# Nanobody replacements against an HPt domain-containing protein

The target was an HPt domain-containing protein from Aurantimonas manganoxydans.

Target sequence: MVSLAHSLPDDAFPPAGEGALRSPSGQRPIDLVHLARQTAGDRSLEREVLGLFVRHLQLVGVRLETAGGLELRQIAHTLKGACRNVGAFPLADAAEASERSGFDAASLAALRAEVDETLGFVTRLAR

Starting nanobody, numbered sequentially along the chain: QVQLQESGGGLVQAGGSLRLSCAASGHTLIIGGTGWFRQAPGKEREFVGAITGDDGSTSYADSVKDRFTISRDNAKNTVYLEMNNLKPEDTAVYYCAAGLIATGPISSEPNYQYWGQGTQVTVSS

Co-folded model of the target and the binder:
């Protein structure tokens, strides 16, 4: 069971390099410069976007446990779009790799791991 | 934060064309996508079509497919709804809406956080 909803902090992401989680590719789970550009530096909008993204990742984590066939394709497609929007590029790449492999067991395991890592990173930003 | 303004509505003869604009104030286009909805008198608001923020793909309700086209001009931070071969049934208030991220069905109103005030389109027979 995935825990619901964490409050985002009023005013802060951690400084670069502090508290960051590293993806298997050596990139941060979210490119914070990209996110800032997408929201024109508006902190309130950034908080709103990240809150929506956290809720989406929580739902994806649950759905990936049981999904197959068409549902998996829909999950990966939507996740890829959301990830590219916010700058979660390692997760977008993992979703695309799963699509290319036809959702084989290895790519799905990697995808689930990247969802967890990304969710952990965003949750730490919210503290 | 994000404000949307529709324009381009008006009165048009059946068979005519009209282009609506949805301008987003101050910032880049909303990253999840932009949708168009409409509400005719006495009816529930319905999905017309949408364009996604990531790859620019479009989707349309069956009732407007092949007659309506959605496009985007990123330099002007504006989404357009081109309506061709208009029918009296297309008479409605048209709303543009913006979703912040792509989290669910593009036709679903709850996925859109920001809404314009609407613009009237009236198609006379």
């Amino acid at each position: 069971m995935v825990s619901l909803a964490h409050s985002l902090p009023d005013d802060a992401f951690p400084p670069a390099g502090e508290g960051a989680l590293r993806s298997p590719s050596g990139q941060r789970p979210i490119d914070l410069v990209h996110l800032a550009r997408q929201t024109a530096g508006d902190r309130s909008l950034e908080r709103e976007v990240l809150g929506l993204f956290v809720r989406h990742l929580q739902l994806v984590g649950v759905r990936l446990e049981t999904a197959g066939g068409l549902e998996l394709r829909q999950i990966a497609h939507t996740l890829k779009g959301a990830c590219r929007n916010v700058g979660a590029f390692p997760l977008a790449d993992a979703a695309e790799a799963s699509e290319r492999s036809g959702f084989d067991a290895a790519s799905l395991a990697a995808l689930r791991a990247e969802v967890d890592e990304t969710l952990g990173f965003v949750t730490r930003l919210a503290r | 934060q994000v404000q949307l303004q529709e324009s381009g509505g008006g009165l048009v003869q059946a068979g005519g064309s009209l282009r609506l604009s949805c301008a987003a104030s101050g910032h880049t286009l909303i990253i999840g996508g932009t949708g168009w909805f409409r509400q005719a008198p006495g009816k529930e608001r319905e999905f017309v079509g949408a364009i996604t923020g990531d790859d620019g793909s479009t989707s349309y309700a069956d009732s407007v497919k092949d007659r309506f086209t959605i496009s985007r001009d990123n330099a002007k931070n504006t989404v357009y709804l081109e309506m061709n071969n208009l029918k009296p049934e297309d008479t409605a208030v048209y709303y543009c809406a913006a979703g912040l991220i792509a989290t669910g069905p593009i036709s679903s109103e709850p996925n859109y956080q920001y809404w314009g005030q609407g613009t009237q389109v009236t198609v006379s027979s």

Nothing was measured at the bench; all structures and effects on binding are a model's predictions.

## Candidate 1: D to Q at position 54, G to W at position 104

In the binder, D54 of CDR2 had rested against target G81, and G104 of CDR3 had grazed target T78. Replacing both was predicted to improve binding, and this candidate became the running best.

W104 lay against target L59, R63, E71, Q74, I75 and T78, with a backbone hydrogen bond to H56. Q54 held no lasting contact. Binder S57 gained a hydrogen bond to target H77, while binder Y114 lost its bond to target E48. The indole's cover of a partly hydrophobic patch probably helped, though it was not tested alone.

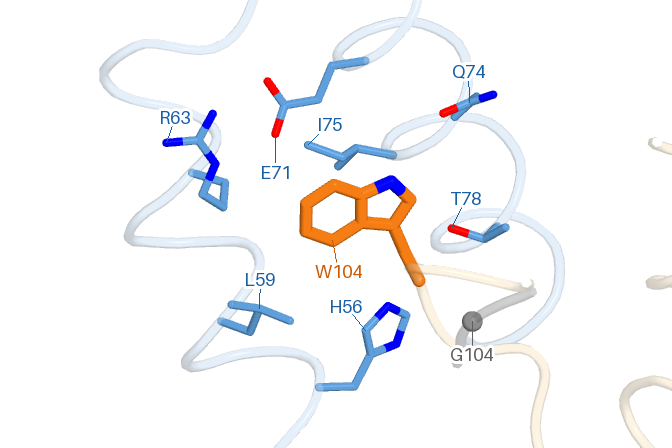
G to W at position 104 near target H56, L59, R63 and I75, with the old side chain gray, the new one orange and target residues blue. The close-ups each come from a single predicted structure, whose polar contacts are dashed; some don't hold up in repeat predictions, and the text doesn't count them.

## Candidate 2: H to N at position 27, G to S at position 53, Q to D at position 54

None of the outgoing residues, in CDR1 and CDR2, had touched the target consistently. By the model, the candidate was more likely to bind, and all three replacements were carried forward.

The restored D54 met target G81 and formed a salt bridge with target R84, while N27 and S53 made no stable contact. Charge pairing was a plausible contributor, but was not isolated.

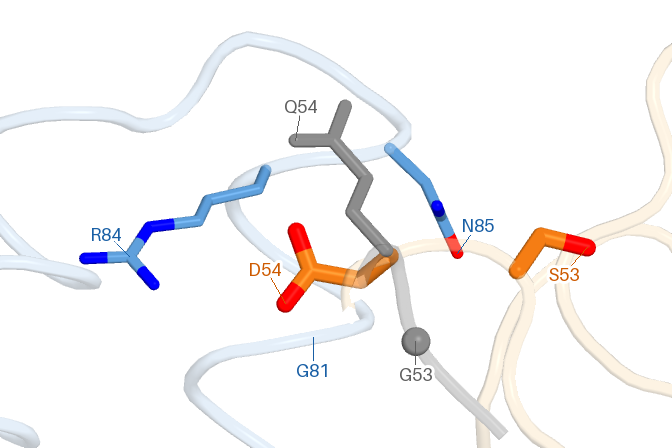
Q to D at position 54 and G to S at position 53, with target G81, R84 and N85.

## Candidate 3: G to F at position 32

Binder G32, in CDR1, had only brushed target N85. The replacement was predicted to impair binding severely and was dropped.

The ring also only brushed N85. Binder L100 lost target L45, while binder Y114 regained its bond to target E48. These shifts hardly explained so large a decline; perhaps the surrounding loops could not seat the ring.

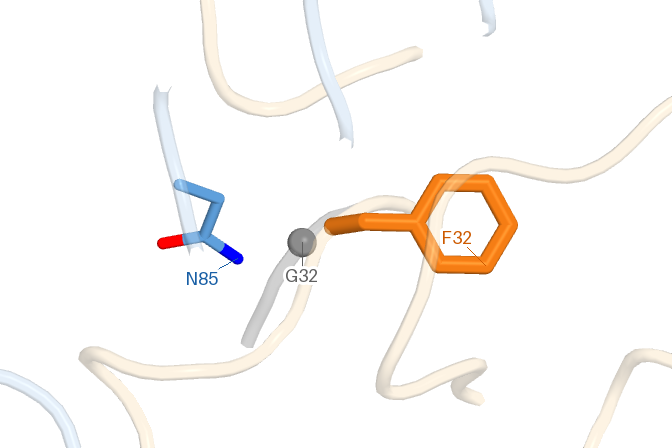
G to F at position 32, beside target N85.

## Candidate 4: G to F at position 32, I to F at position 101, W to G at position 104

G32 had skimmed target N85, I101 in CDR3 had sat against target L52 and F53, and W104 had covered the patch around target L59 and I75. The model judged this candidate far less likely to bind, so the running best stood.

No reliable complex emerged. Removing the indole may have cost hydrophobic contact, but F32 had already fared poorly alone in this background.

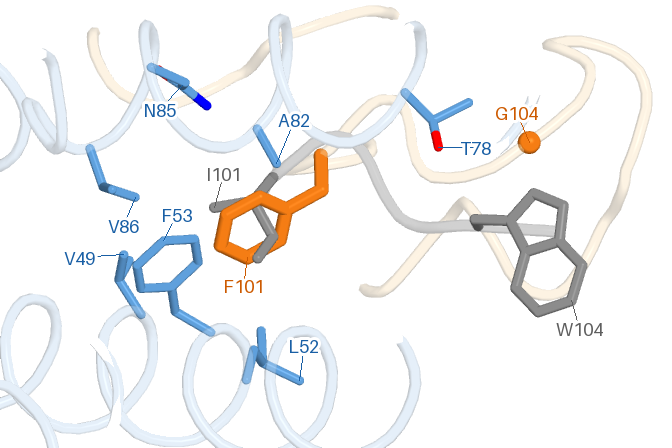
I to F at position 101 and W to G at position 104, with target L52, F53, T78 and A82.

## Candidate 5: T to Q at position 28, L to G at position 100, W to F at position 104

T28, in CDR1, had lacked a stable contact. L100, in CDR3, had lain along target L45, E48, V49 and L52, and W104 against the L59 patch. A steep loss of binding was predicted, and the candidate was set aside.

The model could not place it with confidence. Glycine at 100 would remove a hydrophobic side chain and loosen the loop, a possible cause among the three replacements.

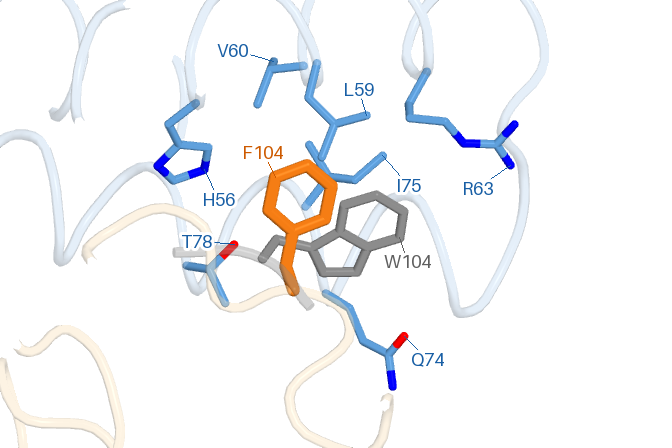
W to F at position 104, with target H56, L59, R63 and I75.

## Candidate 6: G to F at position 32, G to I at position 33, I to V at position 101

G32 had been at the edge of target N85, its neighbor G33 had made no lasting contact, and I101 had touched target L52 and F53. Together the replacements were predicted to improve binding, giving a new running best.

F32 now settled against target G81, A82 and N85, and V101 reached target H56 as well as L52 and F53. I33 had no steady partner. Binder I30 gained a backbone-to-backbone hydrogen bond with target Q38, and binder Y114 bonded to target E48 again, although some other contacts lapsed.

Glycine and alanine leave room on a helix face for a ring. Since F32 alone had done badly, I33, V101 or both probably helped it fit there.

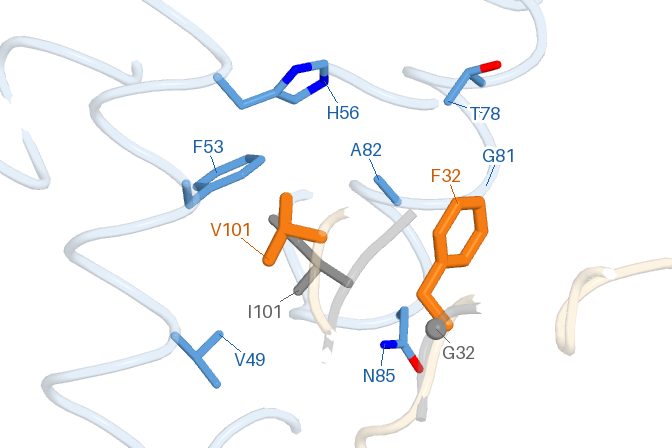
I to V at position 101 and G to F at position 32, with target F53, H56, G81, A82 and N85.

## Candidate 7: T to Q at position 103

T103, in CDR3, had leaned on target H56. With glutamine, the design was much less likely to bind, by the model, and threonine stayed.

Q103 touched target L52 and H56 and hydrogen-bonded to the L52 backbone. Nearby CDR3 residues also gained contacts, but binder N27 lost target L45, and binder L29 lost both its contact and its backbone bond with target Q38. The longer side chain may have shifted the binder at the expense of CDR1.

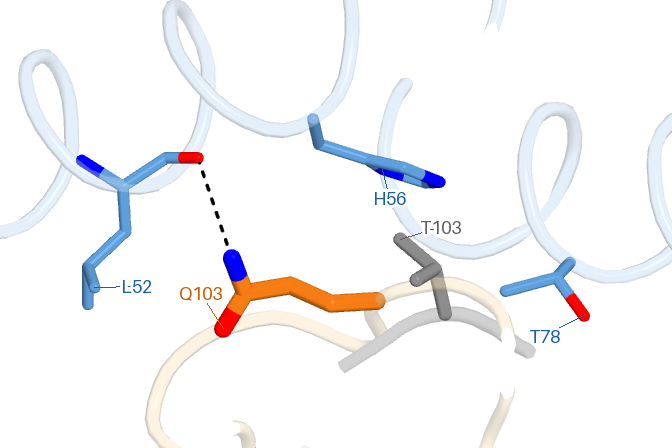
T to Q at position 103, with target L52, H56 and T78.

## Candidate 8: F to Y at position 32, L to R at position 100, A to L at position 102

F32 had lain over target G81, A82 and N85, and L100 over target E48, V49 and L52. A102, in CDR3, had just reached target T78. The combination was predicted to impair binding greatly and was not kept.

Its placement was uncertain, so no new contacts could be trusted. Added polarity at 32 and 100, or added bulk at 102, may have disrupted a close fit.

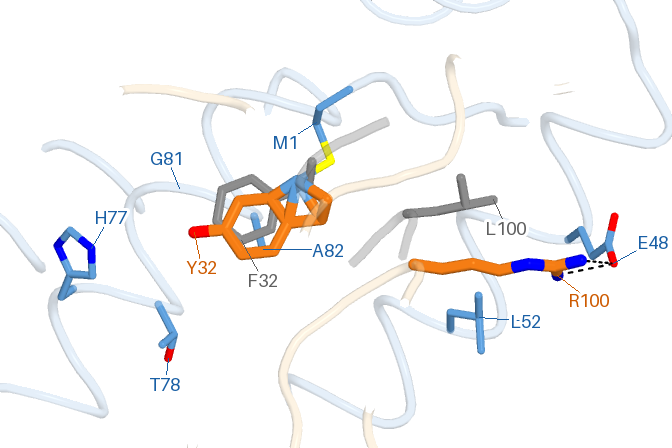
F to Y at position 32 and L to R at position 100, with target E48, L52, G81 and A82.

## Candidate 9: W to V at position 104

W104 was by then touching target L59, V60, R63 and I75. Valine made the design more likely to bind, by the model, and it became the running best.

V104 nestled against target Q74 and I75 and formed a backbone hydrogen bond to target R63. The patch apparently did not need a large ring. A compact hydrophobic side chain may have let the loop sit better while still covering I75.

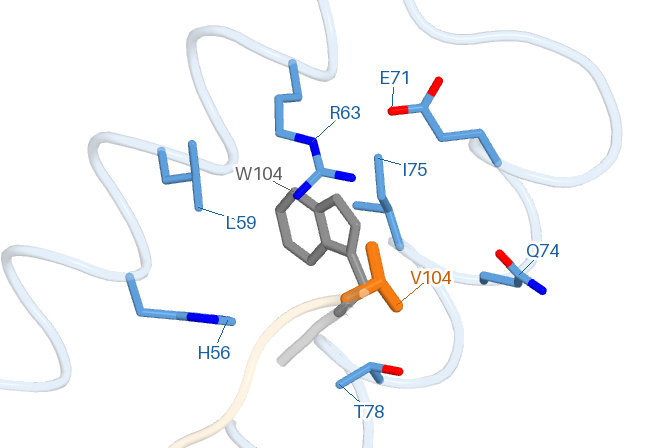
W to V at position 104, with target L59, R63, Q74 and I75.

## Candidate 10: A to V at position 102, T to K at position 103, Y to T at position 114

In the running best, A102 had a backbone hydrogen bond to target H56, T103 touched target L59, and Y114 in CDR3 bonded to target E48. Predicted binding was badly impaired, and the replacements were discarded.

No dependable arrangement was found. Lysine would bring positive charge near target R63, and threonine was probably too short to reach target E48, but these effects could not be separated.

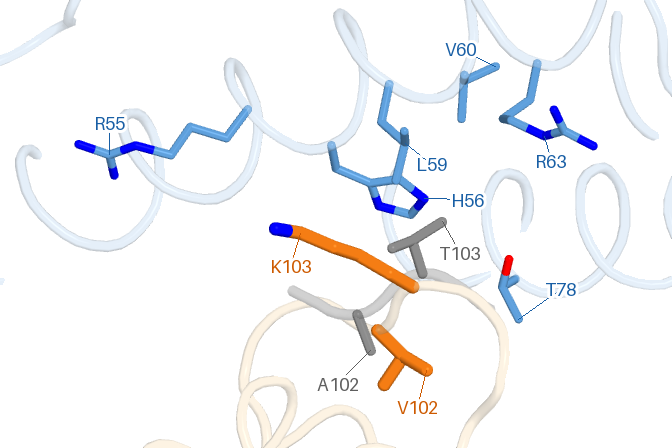
T to K at position 103 and A to V at position 102, with target H56, L59, R63 and T78.

## Candidate 11: I to F at position 30, V to D at position 101, Y to G at position 114

I30, in CDR1, had fitted against target Q38, T39, L45 and V49, with backbone bonds to Q38 and N85. V101 had touched target L52, F53 and H56, and Y114 had bonded to target E48. This candidate was far less likely to bind, by the model, and went no further.

The predicted complex was unreliable. Burying a carboxylate against leucine and phenylalanine would be costly, and the other replacements may have compounded that.

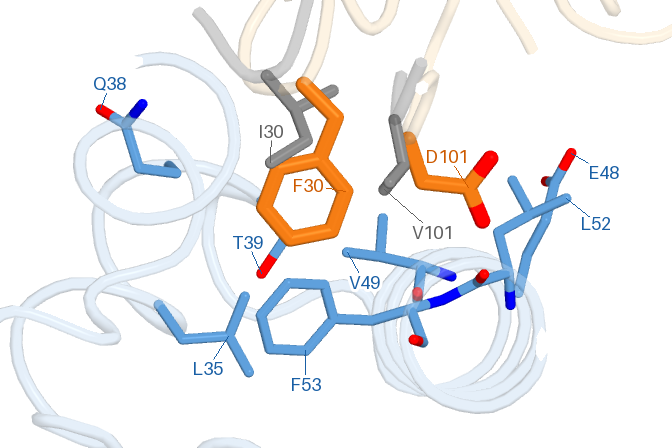
I to F at position 30 and V to D at position 101, with the variant laid onto the earlier design's pose near target Q38, V49, L52 and F53.

## Candidate 12: N to H at position 27, D to E at position 54, V to F at position 101

N27 had touched target L45, D54 target G81, and V101 target L52, F53 and H56. The model predicted a major impairment of binding, leaving the running best unchanged.

H27 kept L45, E54 kept G81 and added a salt bridge to target R84, and F101 extended its reach to target V49, A82 and V86. However, binder F32 lost target N85, binder L100 lost target E48, and binder A102 lost its bond to target H56. The larger ring may have displaced its neighbors, though it was not tested alone.

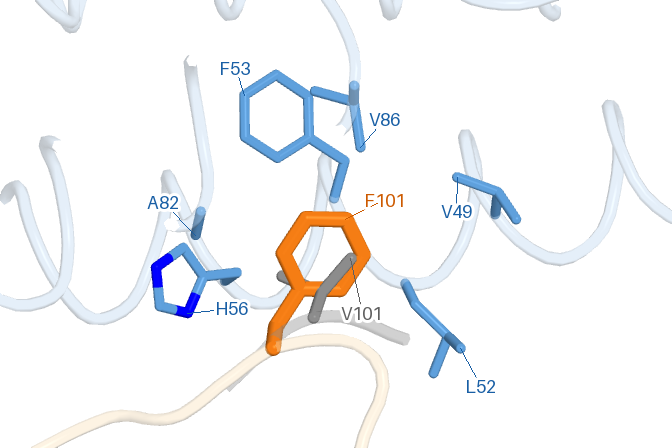
V to F at position 101, among target V49, L52, F53, H56, A82 and V86.

## Candidate 13: L to F at position 100, V to S at position 101, I to P at position 106

L100 and V101 had covered the target helix from E48 to H56, while I106, also in CDR3, had no regular contact. The candidate came out much less likely to bind, by the model, and was abandoned.

It had no well-defined position on the target. Serine would offer less hydrophobic surface, and phenylalanine or proline could have distorted the loop.

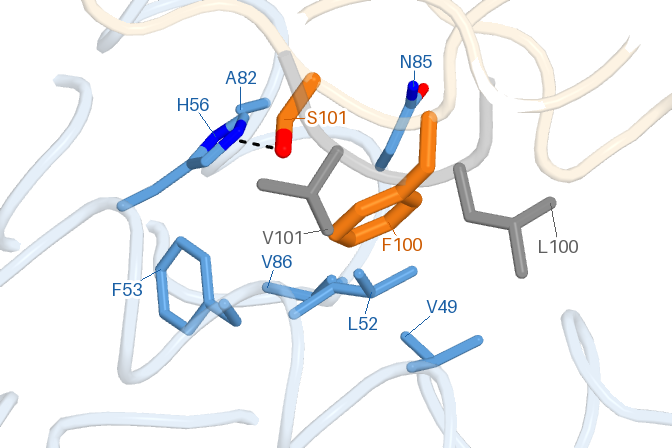
L to F at position 100 and V to S at position 101, with target V49, L52, F53 and H56.

## Candidate 14: S to G at position 57

S57, in CDR2, had hydrogen-bonded to target H77. Predicted binding was essentially unchanged, and the running best kept its serine.

G57 made no lasting contact, and binder T103 lost target L59. The H77 bond evidently added little, perhaps because water could substitute for it.

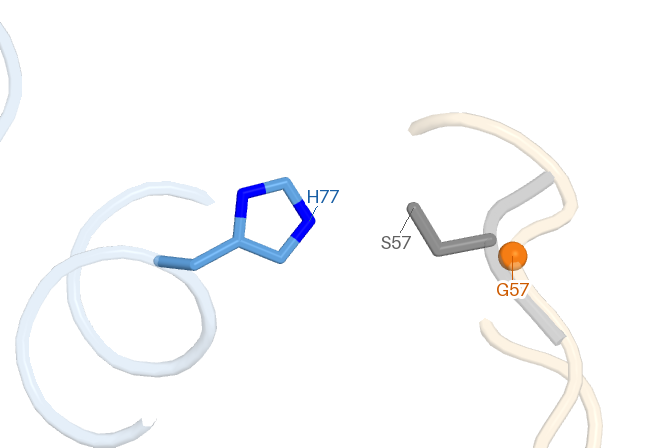
S to G at position 57, beside target H77.

## Candidate 15: I to L at position 30, F to M at position 32, S to I at position 53

I30 had occupied the site around target Q38 and V49, F32 had covered target T78, G81, A82 and N85, and S53 had grazed target N85. These replacements were predicted to impair binding sharply and were not adopted.

The model settled on no trustworthy complex. Positions 30 and 32 stayed hydrophobic, so shape may have mattered there, or isoleucine may have crowded position 53.

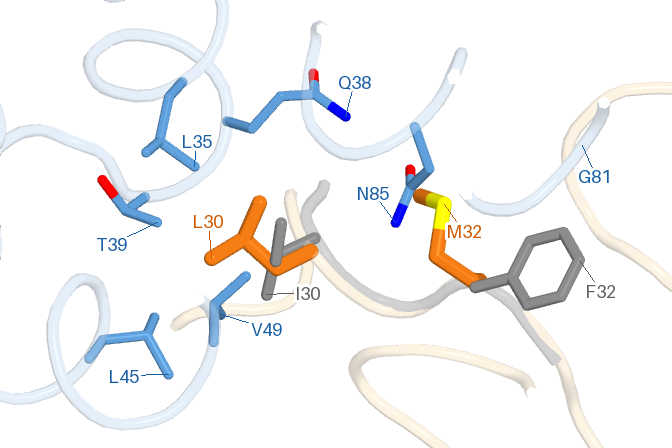
I to L at position 30 and F to M at position 32, with the variant laid onto the earlier design's pose near target Q38, V49, G81 and N85.

## Candidate 16: S to Y at position 53, D to R at position 54

S53 had lightly touched target N85, and D54 had rested on target G81. By the model, the pair made binding far less likely, so neither was kept.

Y53 found no steady partner, R54 lay against target R84, and binder I30 lost target L45. Repulsion between the arginines was a plausible cause, though the tyrosine's bulk could also have contributed.

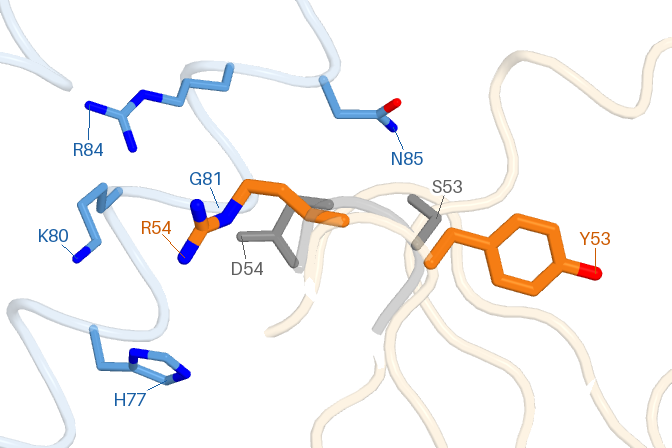
D to R at position 54 and S to Y at position 53, with target K80, G81, R84 and N85.

## The final design

Candidate 9 was the best overall. By the model, it was far more likely to bind than the start, and its interface was confidently predicted. It differed from the start by N27, F32, I33, S53, V101 and V104.

Final sequence: QVQLQESGGGLVQAGGSLRLSCAASGNTLIIFITGWFRQAPGKEREFVGAITSDDGSTSYADSVKDRFTISRDNAKNTVYLEMNNLKPEDTAVYYCAAGLVATVPISSEPNYQYWGQGTQVTVSS

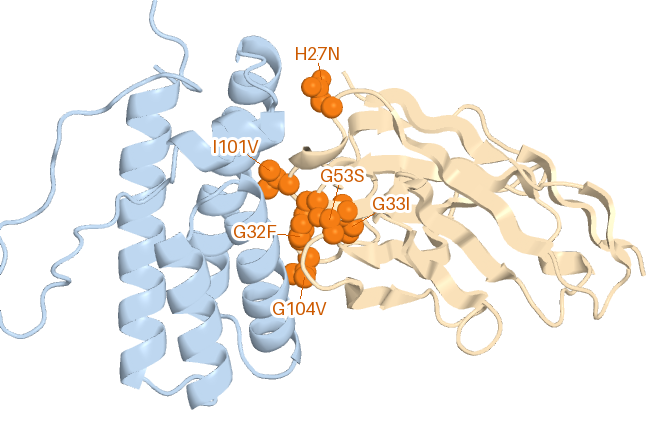
The final complex, with the target pale blue, the binder pale orange and side chains that differ from the start as orange spheres.

## What the target wanted from a binder

The predictions favored closely fitting hydrophobic side chains against the target's helices. In CDR3, L100 and V101 covered target V49, L52 and F53, and compact V104, preferred over tryptophan, met target Q74 and I75. Small A102 and T103 lay between them, and Y114 bonded to target E48.

In CDR1, the favored arrangement had L29 and I30 making backbone bonds to target Q38, with the I30 side chain against target L45 and V49. F32 covered target G81 and A82, but was favored only alongside I33 and V101. In CDR2, the predictions leaned toward a small residue at 53 and aspartate at 54, near target R84, while the S57 hydrogen bond was dispensable.

The predictions argued against glutamine at 103 and against adding F32 by itself. More tentatively, because these came in combinations, they disfavored polar, charged or aromatic residues at 100 and 101, glycine at 100, reshaping I30 or the seated F32, and arginine at 54. Extra contacts at one position were a poor guide to predicted binding when others were lost elsewhere.